The target was glutathione peroxidase from Oceanospirillaceae.

Target sequence: MSDKPELPNQLSVNPKSKFYAEEYFEHEIGIRLNGKERNDVEEYCISEGWVKISSPVAKDRFGRPMLVKLKGTVEAYYK

Starting minibinder sequence: GGEEEEEEKEKERRKEARYALYKLRRMDKHFDEFVRENSRSIIRAQLRNLQSWFKEYEKMKSPPFREVKRLLRRLIRKYKRALEEMERQ

A model of the two together, with the target as the first chain:
């Protein structure tokens, strides 16, 4: 019996996001953008073809951290 | 009323700590790769972010934040050591 639900089209690691669901994080998740694995992804959307990453240097105009959207072919999988 | 608000605040604090632990554990797991693949300026920026993050939690003593602070101290030490190594070259 599989204990791993099928990964959704869109998912966020942030519990405050409407795209967060705790059941997906019982196993480690891998994300590839344009075929390259990334370990800094906080949210992805396969159909729209983007990820949002935490960047050490990305700040809004008030100096607060912000996520950076990167476009491309997204693959999500359990490791 | 007041007990329900306090219980809701505690749930939110646990969510915040879980999110922080998730991110910090991943940063710790992938630390060597991050330092290898990124510039000195990006690594320095991340150290500043970790230090700011630590200040935010410095006075919090509840158990989930105790572990958050432990990981933050560990990562700050690792980043400082890596930058010192780079600056001696």
């Amino acid at each position: 019996m599989s204990d791993k639900p099928e990964l959704p089209n869109q998912l966020s690691v942030n519990p405050k996001s409407k795209f967060y669901a705790e059941e997906y994080f019982e196993h480690e998740i891998g994300i590839r953008l344009n075929g390259k694995e990334r370990n800094d992804v906080e949210e992805y959307c396969i159909s729209e073809g983007w990820v949002k990453i935490s960047s050490p240097v990305a700040k809004d105009r008030f100096g607060r951290p912000m996520l950076v959207k990167l476009k491309g072919t997204v693959e999500a999988y359990y490791k | 009323g007041g007990e329900e608000e306090e219980e809701e605040k505690e749930k939110e604090r646990r969510k915040e700590a879980r999110y922080a632990l998730y991110k910090l554990r991943r940063m710790d797991k992938h630390f060597d790769e991050f330092v290898r693949e990124n510039s000195r300026s990006i690594i320095r920026a991340q150290l500043r972010n970790l230090q700011s993050w630590f200040k935010e939690y410095e006075k919090m003593k509840s158990p989930p934040f105790r572990e958050v602070k432990r990981l933050l101290r560990r990562l700050i030490r690792k980043y400082k050591r890596a930058l010192e190594e780079m600056e001696r070259q």

All structures and binding outcomes here were computed, and none was tested by experiment.

## Mutant 1: Y22L

With Y22L, the predicted complex was far looser than with the starting design, our first reference. Y22, on the binder's first helix, had rested against target V13, and the mutant could not be placed reliably on the target. Leucine is hydrophobic but shorter than tyrosine, so the ring's reach and flat face probably mattered.

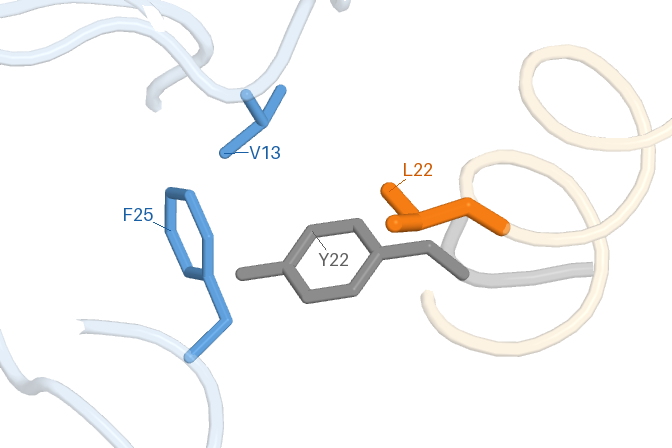
Y22L beside target V13 and F25, with the old side chain in gray, the new one in orange and target residues in blue. Dashes in these pictures mark polar contacts in a single prediction; the description keeps to bonds found in a majority of the models.

## Mutant 2: A45M

Given A45M, the binder was expected to bind much less strongly. A45, on the second helix, had sat against target P56, and no convincing complex emerged with methionine there. An alanine touching the target often marks a close approach of the backbone, which may have left no room for a long side chain.

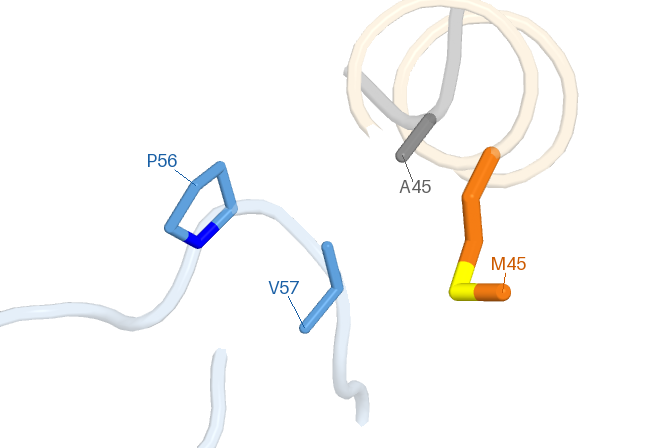
A45M with target P56 and V57.

## Mutant 3: R18Y/N49L

The R18Y/N49L mutant was predicted to associate far less readily than the reference, and its position on the target was uncertain. On the first helix, R18 had only grazed target E22. On the second, N49 had hydrogen-bonded to target K59 and the backbone of target P56. Leucine cannot make those bonds, which suggested a cause, although the tyrosine could also have contributed.

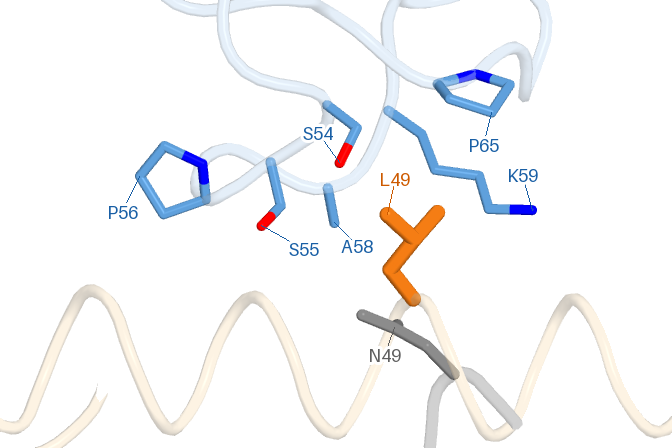
N49L among target S54, S55, P56, A58, K59 and P65.

## Mutant 4: K15R

The complex bearing K15R was modelled as looser than the reference. Lysine and arginine both lay against target P15 from this position on the first helix, so the contacts did not explain the loss. Keeping the charge did not make the two interchangeable.

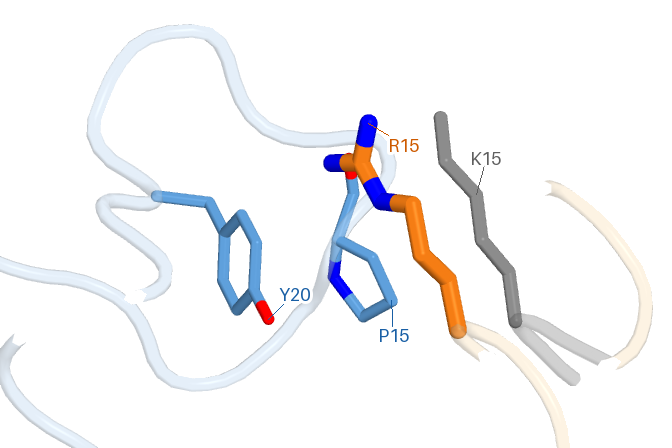
K15R near target P15 and Y20.

## Mutant 5: I42V/K55R

With I42V/K55R, both on the second helix, the binder was predicted to bind much more weakly. I42 had leaned on target P56, whereas binder K55 had no lasting contact. The mutant yielded no dependable bound structure. Both mutations were conservative, and the contacts offered no clear reason for so large an effect.

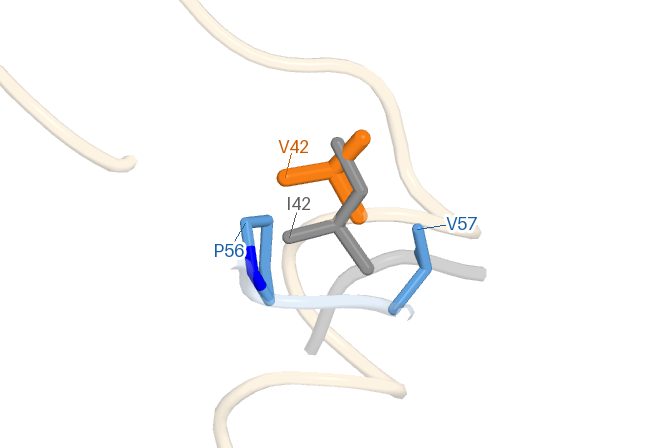
I42V beside target P56 and V57.

## Mutant 6: Q46Y

The Q46Y mutant was expected to associate much less readily than the reference. Q46 had been among the second-helix residues gathered around target P56, and with tyrosine the binding arrangement became uncertain. A rigid, bulky ring may have been hard to fit where a flexible glutamine had lain.

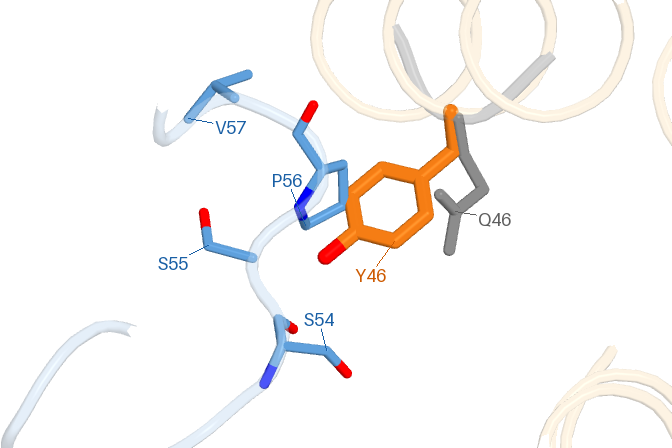
Q46Y, laid onto the earlier design's pose, with target S54, S55, P56 and V57.

## Mutant 7: K29R/S52M

The computed complex with K29R/S52M was tighter than with the reference. On the first helix, R29 kept the lysine's salt bridge to target E28 and also lay against that residue, as arginine's broad guanidinium group allows. Position 52, on the second helix, had no persistent contact before or after.

Binder R26 changed partners too. It gave up its salt bridge to target E28, escaped the like charge of target K79, and settled against target N39 and D40, hydrogen-bonding to the N39 backbone. This rearrangement may have helped, but neither mutation could be credited alone. The double mutant became the reference.

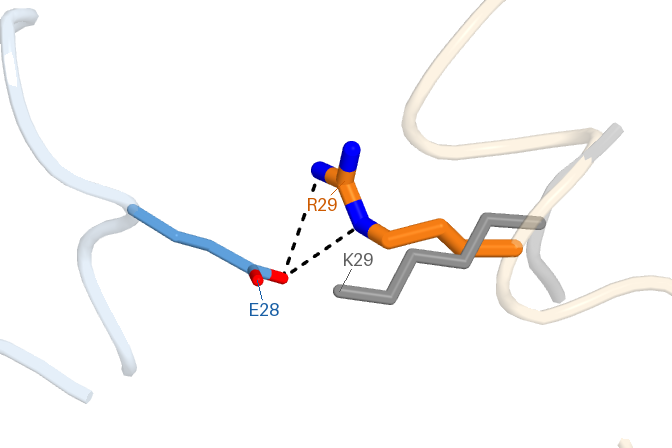
K29R beside target E28.

## Mutant 8: R29P/E33K

Adding R29P/E33K to the first helix was predicted to weaken binding greatly. P29 lost the arginine's packing and salt bridge with target E28, and K33 lost the glutamate's hydrogen bond to target N39. Binder R26 also lost its contact with target D40 and a hydrogen bond to the backbone of target V41. Proline disrupts helices and E33K reversed a charge, so either could have unsettled this polar patch.

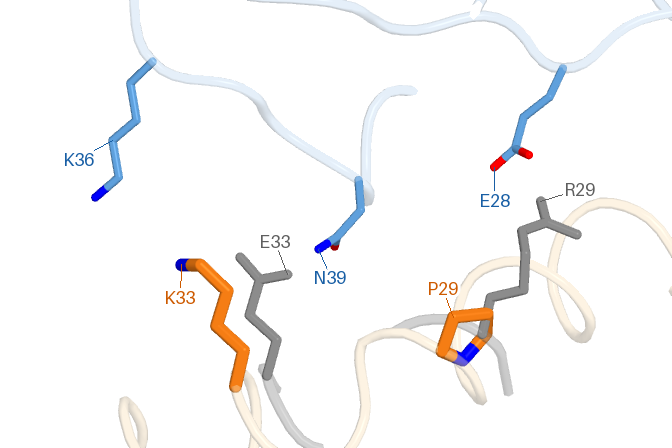
R29P/E33K with target E28, K36 and N39.

## Mutant 9: K23A

The K23A mutant was predicted to associate far less readily than the reference, and no trustworthy complex was found. K23, on the first helix, had only brushed target E42. Opposite charges attract even without close packing, so the lysine may have contributed more than that light contact suggested.

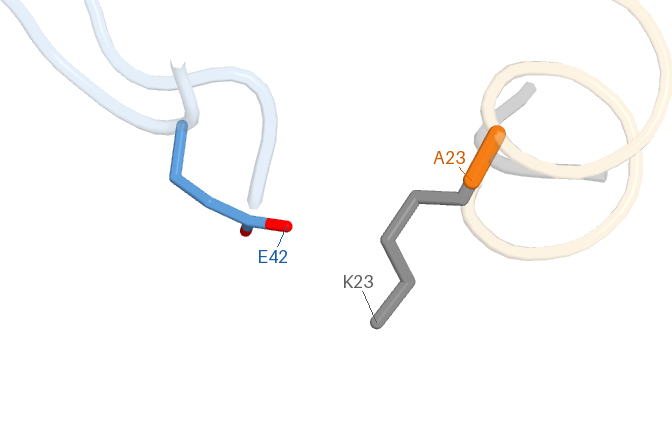
K23A, laid onto the earlier design's pose, near target E42.

## Mutant 10: K15L/W53Y

The complex bearing K15L/W53Y was modelled as tighter than the reference. L15 kept the contact with target P15 and added one with target K16. Leucine plausibly suited the proline ring and the lysine's hydrocarbon stem, while removing a positive charge near that lysine. On the second helix, W53 had made no regular contact, and Y53 just reached target P65.

Elsewhere, binder R18 came to rest on target P15, and binder H30 gained a hydrogen bond to target E28. The two mutations were not tested separately, and both were carried into the new reference.

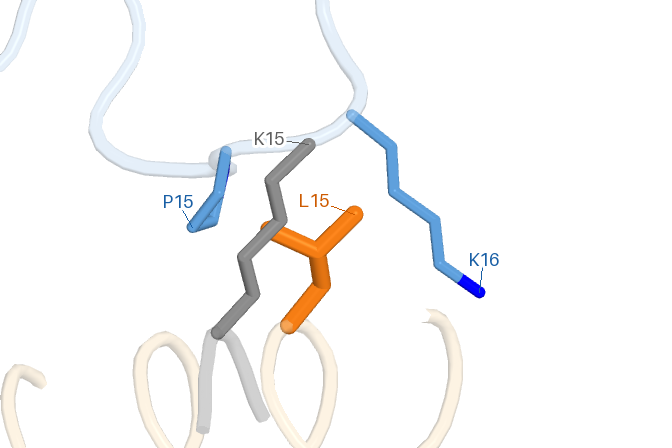
K15L against target P15 and K16.

## Mutant 11: R18H

With R18H, the binder was expected to bind less strongly. The histidine formed a hydrogen bond to target Y20 but lost the arginine's packing against target P15, and binder L15 lost touch with target K16. The new bond apparently did not make up for the lost packing. Like the earlier R18Y, this mutation put a ring in place of a long, flexible, charged side chain.

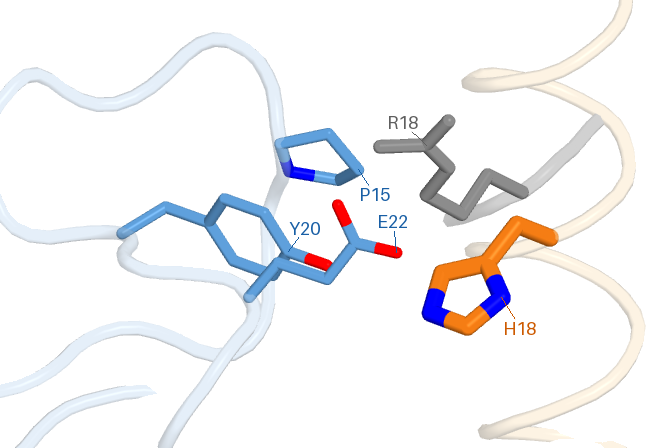
R18H among target P15, Y20 and E22.

## Mutant 12: Y19H

The Y19H mutant was predicted to associate more readily, and it became the reference. Y19, on the first helix, had covered target V13, N14 and P15, and had both pressed against and hydrogen-bonded to target E42. H19 kept all of this except the packing against E42. The smaller ring may have fitted more comfortably, though no new contact accounted for the gain.

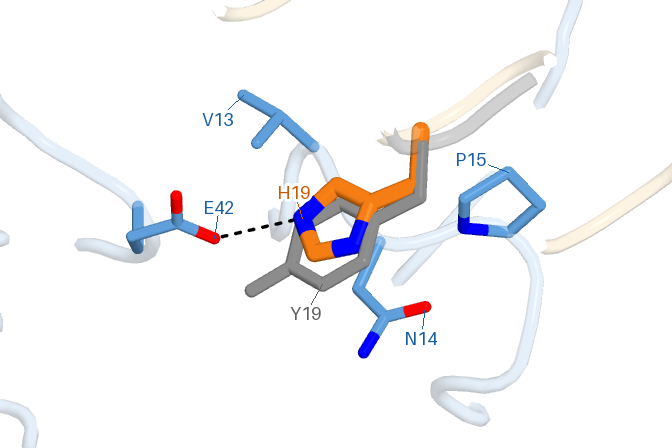
Y19H with target V13, N14, P15 and E42.

## Mutant 13: H30K

The predicted complex with H30K was far looser than the reference and had no well-defined arrangement. H30, on the first helix, had hydrogen-bonded to target E28 and N39 while resting against N39. Histidine can donate and accept hydrogen bonds from a compact ring. Lysine only donates, from the end of a longer chain, and probably could not bridge the same partners.

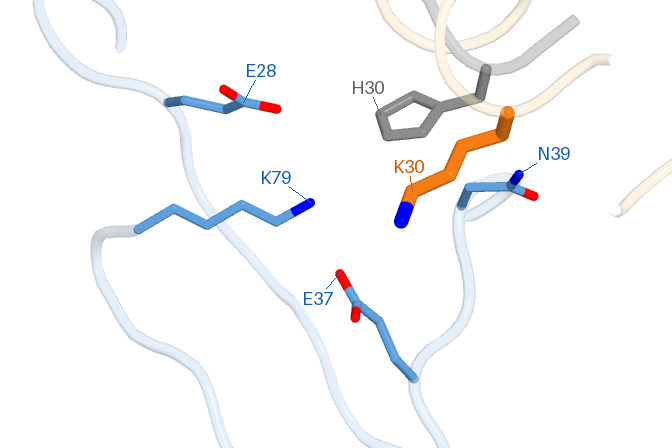
H30K among target E28, E37, N39 and K79.

## Mutant 14: H19K

Given H19K, the binder was expected to bind much less strongly, and it could not be positioned with confidence. Lysine could in principle have paired with target E42, but it lacked a flat face to lay over target V13, N14 and P15. Tyrosine and histidine had both supplied one, suggesting that this position needed a ring that could also hydrogen-bond.

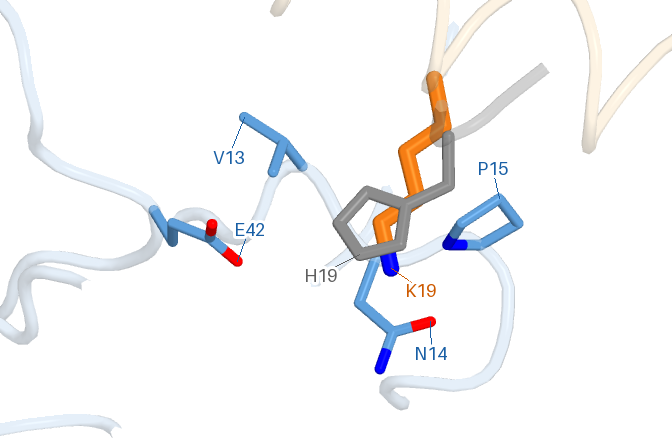
H19K with target V13, N14, P15 and E42.

## Mutant 15: E33D/N49L

The E33D/N49L mutant was predicted to associate less readily than the reference. The shorter D33 no longer reached target N39. L49 touched target P65 but gave up the hydrogen bonds to target K59 and the P56 backbone, and binder F34 and I42 both came away from target P56. Both mutants containing N49L had now fared worse, consistent with the asparagine anchoring this loop, though neither isolated it.

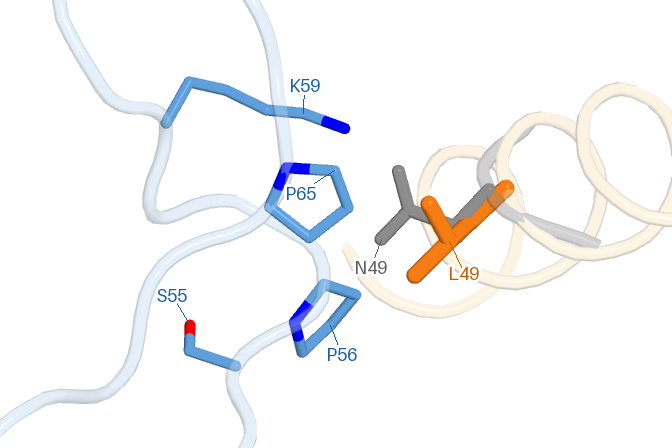
N49L near target S55, P56, K59 and P65.

## Mutant 16: I42V

The complex bearing I42V was modelled as about as tight as the reference, which stayed in place. Valine, one methylene group smaller, still rested against target P56. The large loss in mutant 5 therefore could not simply be assigned to I42V, although that mutant had been built on a different background.

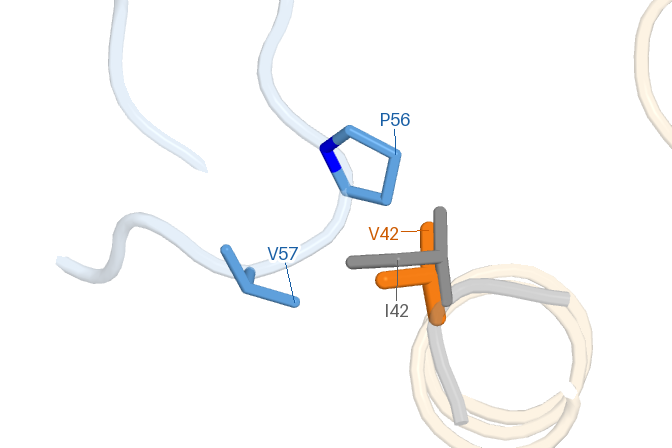
I42V next to target P56 and V57.

## Mutant 17: K55R/M60K

With K55R/M60K, the binder was predicted to bind about as strongly as before, and neither mutation was kept. Position 55 on the second helix and position 60 in a loop made no sustained target contact before or after. Binder L15 lost its contact with target K16 at no evident cost. Both mutations of mutant 5 had now been tolerated in a later background, leaving that result unexplained.

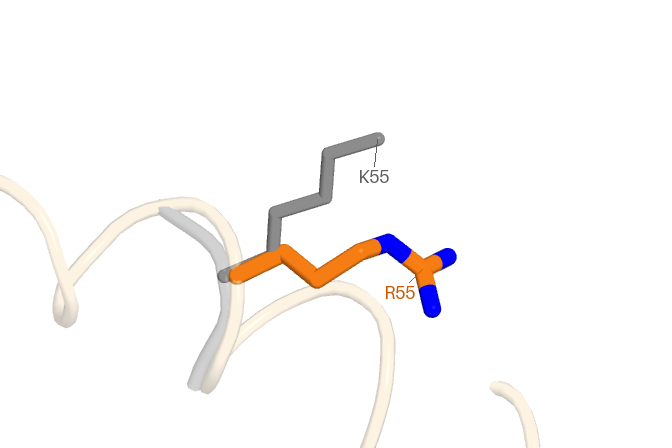
K55R, with no target residue close enough to be drawn.

## Mutant 18: L15W/F34M

The L15W/F34M mutant was expected to associate far less readily than the reference. W15 still met target P15 but no longer target K16, and binder R18 lost its packing against target P15. At the other end of the first helix, M34 only skimmed target P56, where F34 had been seated. Tryptophan may have been too bulky, or methionine a poor substitute for a ring against proline, or both.

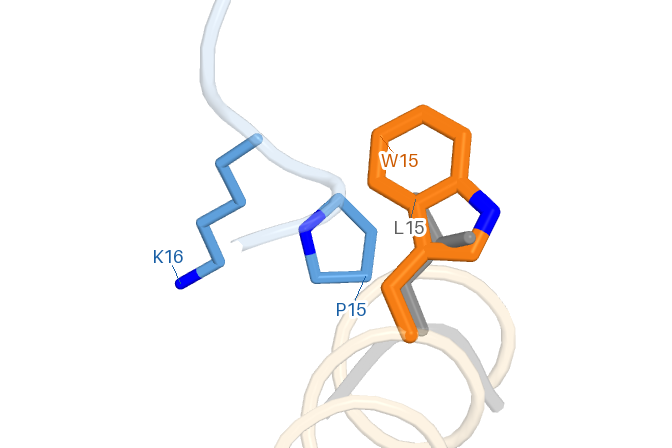
L15W beside target P15 and K16.

## What the predictions favored

The best design was mutant 12, which carried K15L/Y19H/K29R/S52M/W53Y. It had a confidently modelled interface and was predicted to bind far better than the starting design.

Final sequence: GGEEEEEEKEKERRLEARHALYKLRRMDRHFDEFVRENSRSIIRAQLRNLQMYFKEYEKMKSPPFREVKRLLRRLIRKYKRALEEMERQ

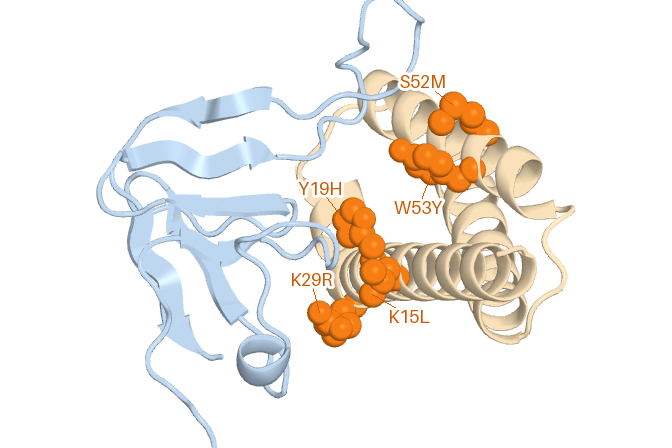
The final complex, with the target in pale blue, the binder in pale orange and side chains that differ from the start as orange spheres.

Around target V13 to K16, the predictions favored a hydrogen-bonding ring at binder position 19, with histidine ahead of tyrosine, and tyrosine at 22, which lay against target V13 and F25. Leucine at 15 and arginine at 18 covered target P15. Salt bridges bordered this patch, joining binder E12, R18 and K23 to target K16, E22 and E42, respectively.

Around target E28 and N39 to V41, they favored polar side chains with the reach to make specific bonds: binder R26 for the target backbone, R29 for the salt bridge, H30 to link target E28 and N39, and E33 to reach target N39.

Around target P56, they favored close packing from binder F34, isoleucine or valine at 42, a small A45 and Q46, with N49 supplying hydrogen bonds. Binder M52 touched target P65 in the final model, though its own contribution was never isolated.

The predictions argued against added bulk at binder positions 45 and 46, losing the rings at 19, 22 and 30, removing the lysine at 23, and arginine at 15 or histidine at 18. With less certainty, because they came in pairs, they also disfavored tryptophan at 15, tyrosine at 18, proline at 29, a shorter or positive residue at 33, methionine at 34 and leucine at 49.